# Interface mutations in a minibinder against a C-type lectin domain protein

The starting design is a helical minibinder of 91 residues that lies across loops and a helix of a C-type lectin domain-containing protein from Percomorphaceae.

Target sequence: FRYFGTFRTWARAERDCLSLGAQLASVHSFLEHHQIQNLISESGGGNQETWIGASDAEENSIWFWSDGTIFQFTSWCGGQPNNAGGKQSCVVMNHSVNACWNDEQCTASRPYVCVKKR

Starting design: SWTEQDERTVRESVRFFKRRYPRLYRRLRRLRRRGASDEELFRVARRHYKRRGFSDEDIRLLFGIFKFVLREDEGLTSRAERRRFLAFLRQ

Folding the sequences together gives this model.
Amino acid sequence: FRYFGTFRTWARAERDCLSLGAQLASVHSFLEHHQIQNLISESGGGNQETWIGASDAEENSIWFWSDGTIFQFTSWCGGQPNNAGGKQSCVVMNHSVNACWNDEQCTASRPYVCVKKR
Amino acid sequence: SWTEQDERTVRESVRFFKRRYPRLYRRLRRLRRRGASDEELFRVARRHYKRRGFSDEDIRLLFGIFKFVLREDEGLTSRAERRRFLAFLRQ
Repeated sequence: FRYFGTFRTWARAERDCLSLGAQLASVHSFLEHHQIQNLISESGGGNQETWIGASDAEENSIWFWSDGTIFQFTSWCGGQPNNAGGKQSCVVMNHSVNACWNDEQCTASRPYVCVKKR
Repeated sequence: SWTEQDERTVRESVRFFKRRYPRLYRRLRRLRRRGASDEELFRVARRHYKRRGFSDEDIRLLFGIFKFVLREDEGLTSRAERRRFLAFLRQ
């Protein structure tokens, strides 16, 4: 995993990761979740919501990872995803202690995490 | 110079993007095979992404990737086109 403190919309963050031969981070276990949380904190991003690679842009309420891996493990914050305003198709990792996930408008600008995987 | 890593980056981008948007990709591919222009394809993609809350600027970005993916899937991209695509990703 690599953290990027540059604020990007979700689509631009995805393109930035692609340019490096990477993808926005996917999360498949509690261990990976904590690894990303620690990375963000160590990188000075502990006060920012951070883009991860989950989106339901293809079909509403059907979540996909940018790297095409199976979307099964989740760590949603309580009451999430709520699709507030009807157009929250992208996912942030919260800056809270548990770093739980919220859906967010994909036009919001956030730092992001890339993963370069197998 | 053009490296094996650059080629891998292009190949992986195509693979992941197709897996990410399988229904939209298939729809756009079918339309293009039936003679739809790039502008017609863009209007279809824009309608889809606008409903999902994406900006026009970001839709143009994502569609630029789709256009390349559609050509690469048919094996119609040159090295020059692949180089331009990688430069596009790095903007």

Binder helix 1 runs past target Gly21, Gln23 and Ser66 to Gly68. The start of helix 2, the end of helix 3 and the following loop gather around the target loop spanning Asp56 to Asn60. Helices 4 and 5 cover target Thr9 and the helix just after it.

All structures here come from modelling, and every effect on binding is a prediction drawn from them, with nothing measured. Each variant mutates the binder and is compared with the running best, initially the starting design.

## Helix 1 and the helix 4 region

Arg19→Ser is predicted to be neutral and is not kept. The helix 1 arginine rests against target Gly68, whereas serine only grazes Phe64, Asp67 and Gly68. Binder Thr9 also leaves target Gly21. Neither contact seems to contribute much.

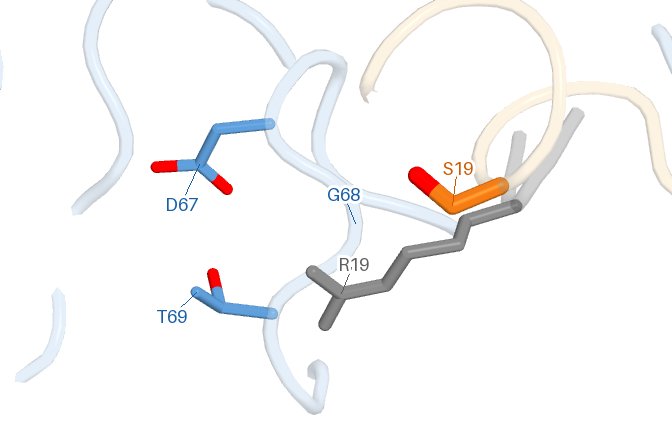
Arg19→Ser beside target Asp67, Gly68 and Thr69, with the old side chain gray, the new one orange and target residues blue. Only one of the repeated predictions is pictured each time, with dashes for its possible hydrogen bonds; some don't hold up in repeat predictions, and the text doesn't count them.

Glu12→Lys + Tyr21→Phe outperforms the starting design in silico and becomes the running best. Glu12 has no stable partner, but lysine packs on target Gly21, despite the like charge of target Lys116 nearby. The loop residue at position 21 lies against target Glu58 with or without its hydroxyl. Helix 1 also gains contacts with target Leu18 through Ser13 and Phe16, while giving up some others. Either mutation could be responsible.

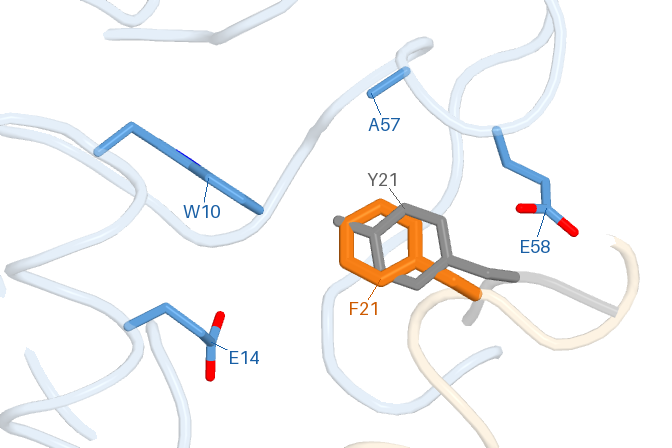
Tyr21→Phe with target Trp10, Glu14, Ala57 and Glu58.

With Asp58→Lys + Leu62→Val, computed binding goes down sharply and the binder cannot be placed reliably, so the pair is dropped. In helix 4, Asp58 hydrogen-bonds to target Thr9, and both original residues pack on target Ala11. Lysine would bring positive charge near target Arg12, and valine may fall short of Ala11, but this variant cannot separate the two effects.

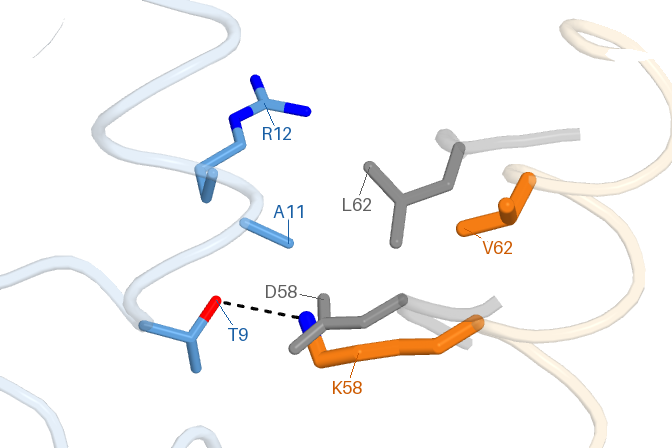
Asp58→Lys + Leu62→Val near target Thr9, Ala11 and Arg12.

Ser13→Glu + Ser55→Trp is predicted to be strongly deleterious and is discarded. Ser13 in helix 1 packs on target Leu18 and hydrogen-bonds to its backbone, while Ser55 in the loop before helix 4 just brushes target Thr107. Larger residues may crowd either site, although the variant yields no dependable pose in which to check.

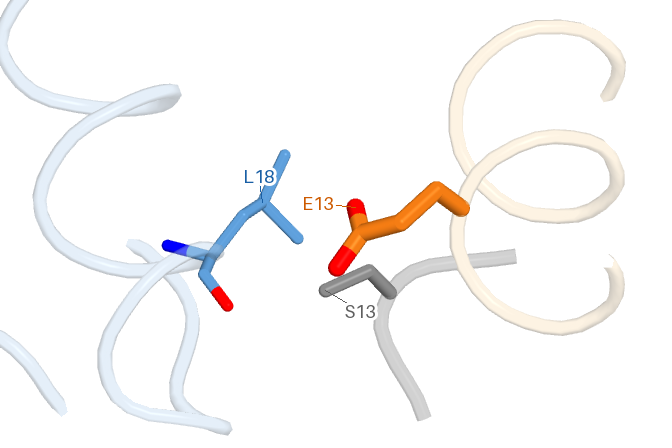
Ser13→Glu next to target Leu18.

## The junction of helices 1 and 2

Arg20→Asn is predicted to bind much more tightly and becomes the running best. From the end of helix 1, arginine packs on target Trp10 and Ser66 and reaches the backbone of Gly53. Asparagine stays against Ser66 and hydrogen-bonds to the backbone of target Trp65 and Ser66. A short amide, able both to donate and to accept hydrogen bonds, plausibly suits this exposed main chain.

Contacts shift further up the helix too. Binder Thr9 takes over from Ser13 and Phe16 at target Leu18, and binder Gln5 meets target Leu20, so part of the gain may come from a reseated helix.

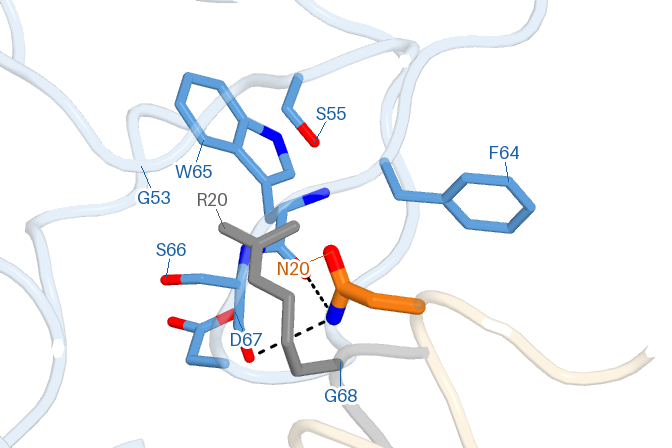
Arg20→Asn among target Gly53, Ser55 and Phe64 to Gly68.

Arg23→Gln is predicted to be harmless, and arginine stays. This helix 2 position loses its salt bridge to target Glu59 but keeps its packing and its backbone hydrogen bond with target Glu58. The charge pair appears dispensable, as solvent-exposed salt bridges often are.

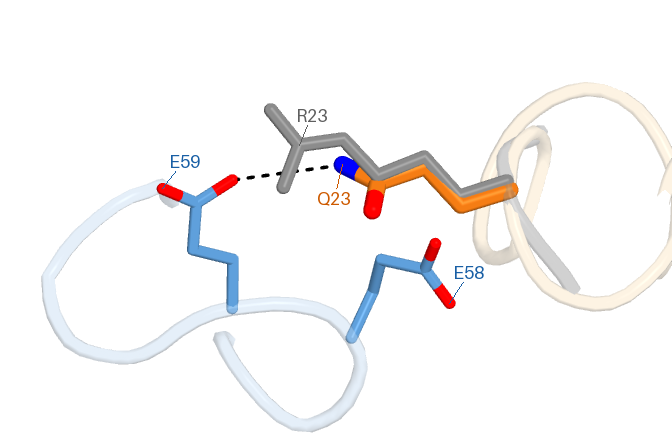
Arg23→Gln beside target Glu58 and Glu59.

Asn20→Tyr underperforms in silico and is not adopted. The ring spreads over target Trp10, Phe64, Trp65 and Ser66 and hydrogen-bonds to target Ser55, but the backbone bonds to Trp65 and Ser66 disappear. Binder Phe21 and Arg52 also lose, respectively, packing and a hydrogen bond at target Ala57. Broader contact apparently does not make up for the amide's fit.

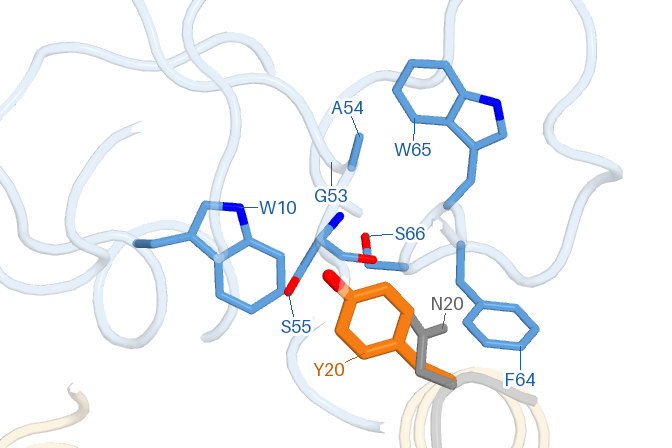
Asn20→Tyr with target Trp10, Gly53 to Ser55 and Phe64 to Ser66.

## Helix 1 and the end of helix 3

Computed binding goes down with Arg15→Leu + Arg52→His, and the running best is unchanged. In helix 1, leucine loses the hydrogen bond that Arg15 makes to the backbone of target Asp67. In helix 3, histidine still engages target Ala57, Asn60 and Ser89 but lacks the arginine's salt bridge and hydrogen bond to target Asp56. Both sites give up polar contacts, and either could account for the decline.

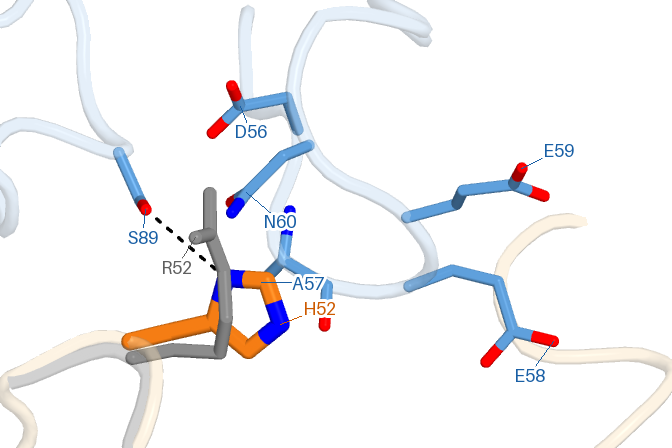
Arg52→His with target Asp56 to Asn60 and Ser89.

Arg52→Lys + Phe54→Gly is predicted to be very harmful, gives no well-defined complex and is set aside. Lysine retains the positive charge near target Asp56, though with less hydrogen-bonding capacity. Glycine removes the ring that packs on target Ala57 and Cys106 and may loosen the binder's loop. That is the more drastic chemical change, but the pair alone does not establish its role.

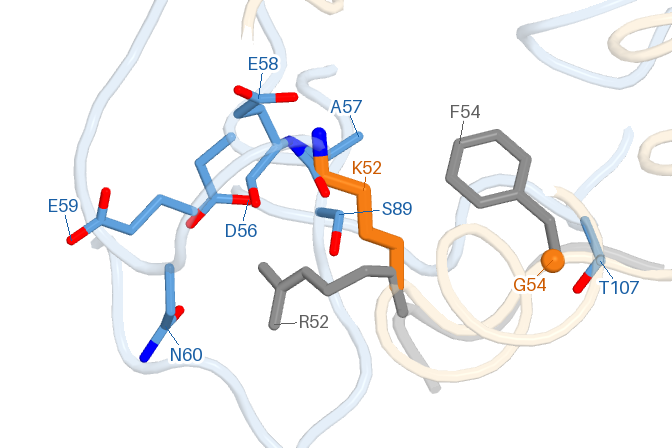
Arg52→Lys + Phe54→Gly laid onto the earlier design's pose, with target Asp56 to Asn60, Ser89 and Thr107.

Thr9→Ile + Asn20→Arg is predicted to bind more weakly and is not carried forward. Isoleucine packs on target Ser19, Leu20 and Gly21 but has no hydroxyl to maintain threonine's bonds to the backbone of Leu18 and Gly21. Arginine bonds to target Ser55 in place of the Trp65 and Ser66 backbone, and binder Lys12 loses its bond to target Gly21. Since arginine has already fared worse than asparagine here, it probably contributes, leaving the effect of isoleucine uncertain.

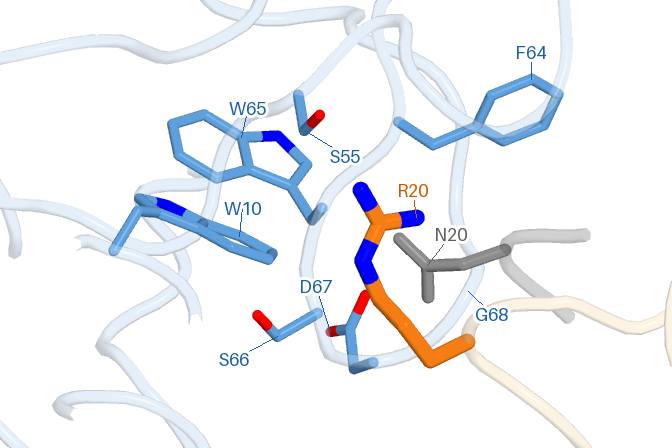
Asn20→Arg with target Trp10, Ser55 and Phe64 to Gly68.

## Helix 4 and the interface margins

Leu62→Tyr + Arg90→Gln leaves computed binding about level, so neither mutation is retained. Tyrosine preserves the helix 4 contact with target Ala11 and extends to Trp10, while position 90 in helix 5 only skims target Ser19 in either form. Binder Asn20 and Phe21 pick up target Phe64 as well. There seems to be room for a ring at position 62, without evident reward.

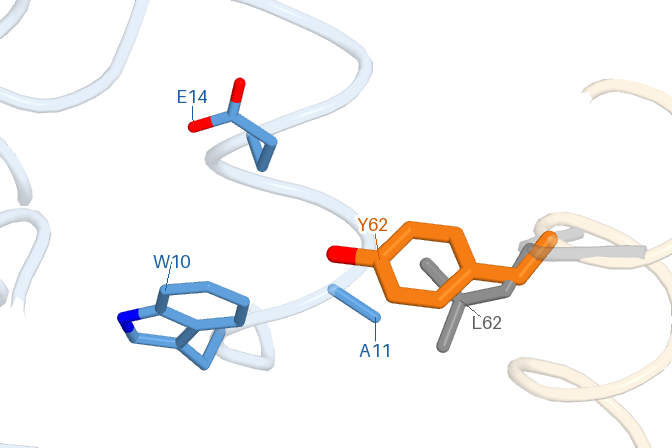
Leu62→Tyr near target Trp10, Ala11 and Glu14.

Asp58→Asn underperforms by a wide margin in silico, leaves the pose unresolved and is dropped. Aspartate hydrogen-bonds to target Thr9 and packs on Thr9 and Ala11. Asparagine is nearly the same size, which points to the carboxylate itself, perhaps as a stronger hydrogen-bond acceptor or as a counter-charge to target Arg12. The loss of that group could also explain the earlier result with Lys58.

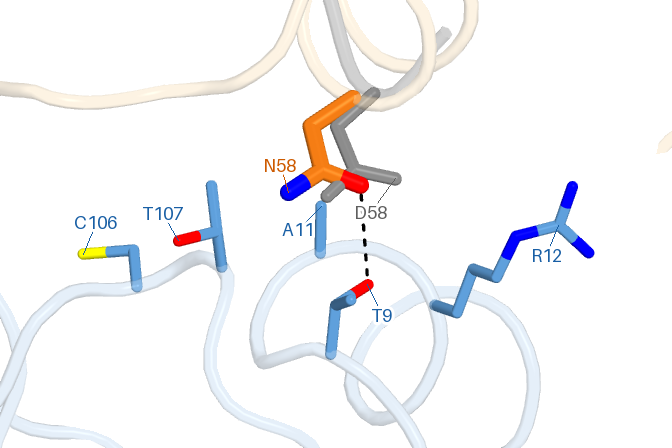
Asp58→Asn with target Thr9, Ala11, Arg12, Cys106 and Thr107.

Pro22→Gly is predicted to be neutral, and proline remains. Both residues make only glancing contact with target Glu58 from the start of helix 2, so the interface appears to depend little on this side chain.

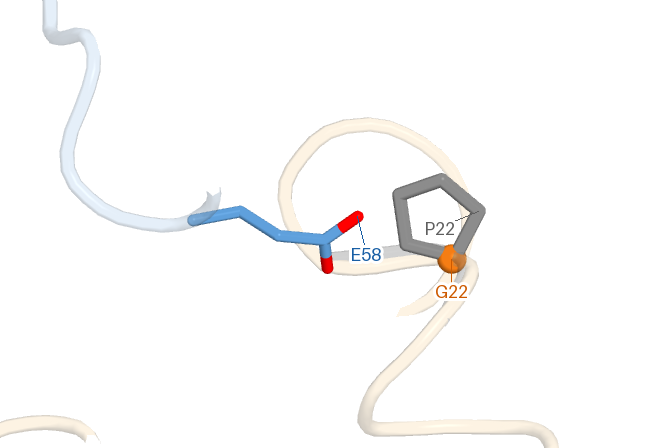
Pro22→Gly next to target Glu58.

## The contact faces of helices 1, 3 and 4

Lys12→Glu + Arg15→Ile is predicted to be deleterious and is not kept. In the running best, Lys12 packs along target Gly21 to Gln23 and hydrogen-bonds to the backbone of Gly21 and Lys116. Glutamate, which cannot donate to backbone carbonyls, holds only Gln23. Isoleucine touches target Asp67 but loses the arginine's bond to its backbone. The result fits a preference for hydrogen-bond donors along helix 1, without showing which matters more.

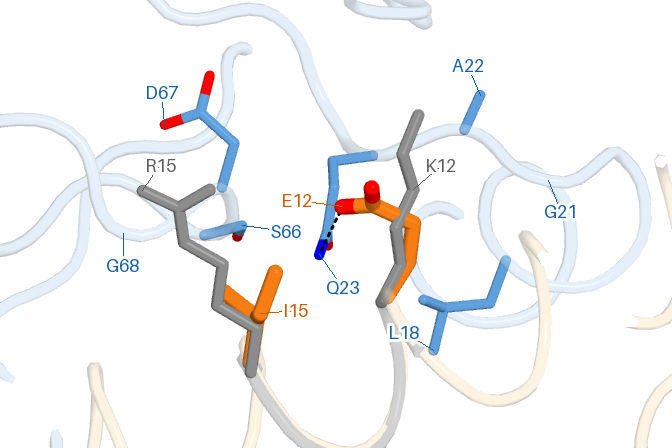
Lys12→Glu + Arg15→Ile with target Leu18, Gly21 to Gln23 and Ser66 to Gly68.

Computed binding goes down steeply with Thr9→His + Asn20→Tyr, which has no trustworthy pose and is discarded. The pair replaces both small polar residues that tie helix 1 to the target backbone, at Leu18 and Gly21 and at Trp65 and Ser66. Tyrosine alone causes a smaller decline, suggesting that histidine adds a penalty, at least in this combination.

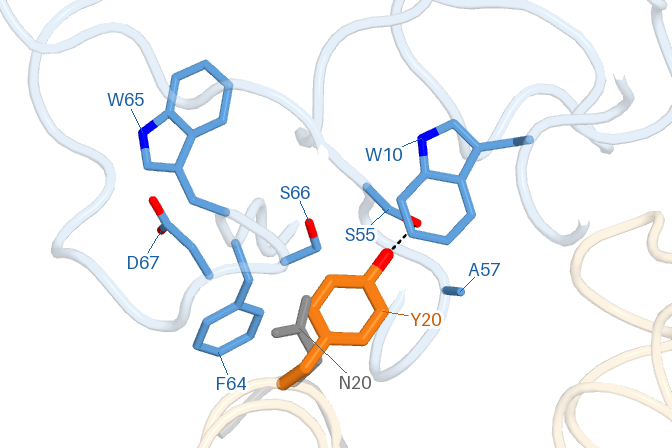
Asn20→Tyr with target Trp10, Ser55, Ala57 and Phe64 to Asp67.

Arg52→Lys + Leu61→Val is predicted to be beneficial and becomes the running best. Lysine gives up the bonds to target Asp56, keeps contact with Ala57 and Ser89, and hydrogen-bonds to Asn60. Valine packs on target Arg12 and Arg15, as leucine does. Binder Glu57 gains a salt bridge to target Arg12, and binder Asn20 and Phe21 now touch target Phe64. The smaller valine may let helix 4 settle closer, though neither mutation can be credited alone. Because Lys52 is tolerated here, Gly54 is the likelier cause of the earlier large loss.

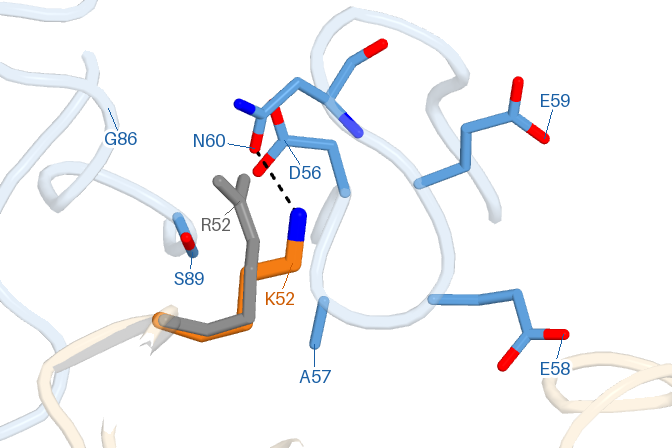
Arg52→Lys with target Asp56 to Asn60, Gly86 and Ser89.

## The interface as a whole

The best design overall carries Glu12→Lys + Arg20→Asn + Tyr21→Phe + Arg52→Lys + Leu61→Val. It is predicted to bind far more tightly than the starting design, and its interface is modelled with confidence.

Final design: SWTEQDERTVRKSVRFFKRNFPRLYRRLRRLRRRGASDEELFRVARRHYKRKGFSDEDIRVLFGIFKFVLREDEGLTSRAERRRFLAFLRQ

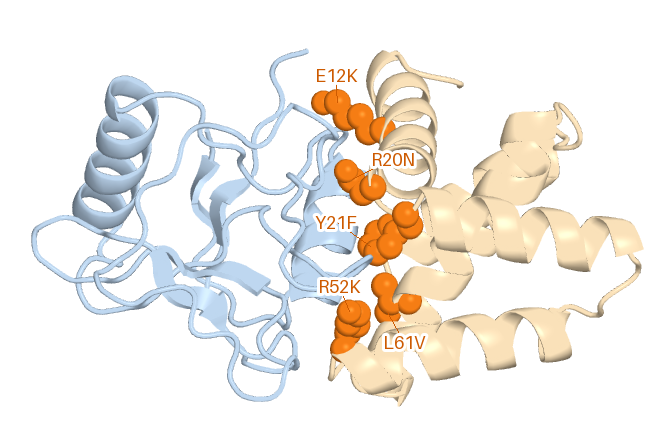
The final complex, with the target pale blue, the binder pale orange and side chains that differ from the start as orange spheres.

The predictions favor a helix 1 that hydrogen-bonds to the target's exposed backbone. The clearest case is binder Asn20 against target Trp65 and Ser66, where the bulkier arginine and tyrosine both fare worse. Binder Thr9, Lys12 and Arg15 continue this pattern at target Leu18, Gly21, Asp67 and Lys116, although their support comes from paired mutations.

In helix 4, the predictions strongly favor a carboxylate at binder position 58, which in the final model bonds to target Thr9 and forms a salt bridge with target Arg12. Valine fits at binder position 61. Around target Ala57, the favored arrangement has phenylalanine at binder positions 21 and 54 and lysine at 52, with no apparent need for a salt bridge to target Asp56. Binder positions 19, 22, 23, 62 and 90 tolerate some variation.

The changes to avoid are neutralizing or reversing the charge of binder Asp58, enlarging Asn20 and, less certainly, removing the Phe54 ring, enlarging Ser13 and Ser55 together, or trading the hydrogen-bond donors of helix 1 for nonpolar or acidic side chains.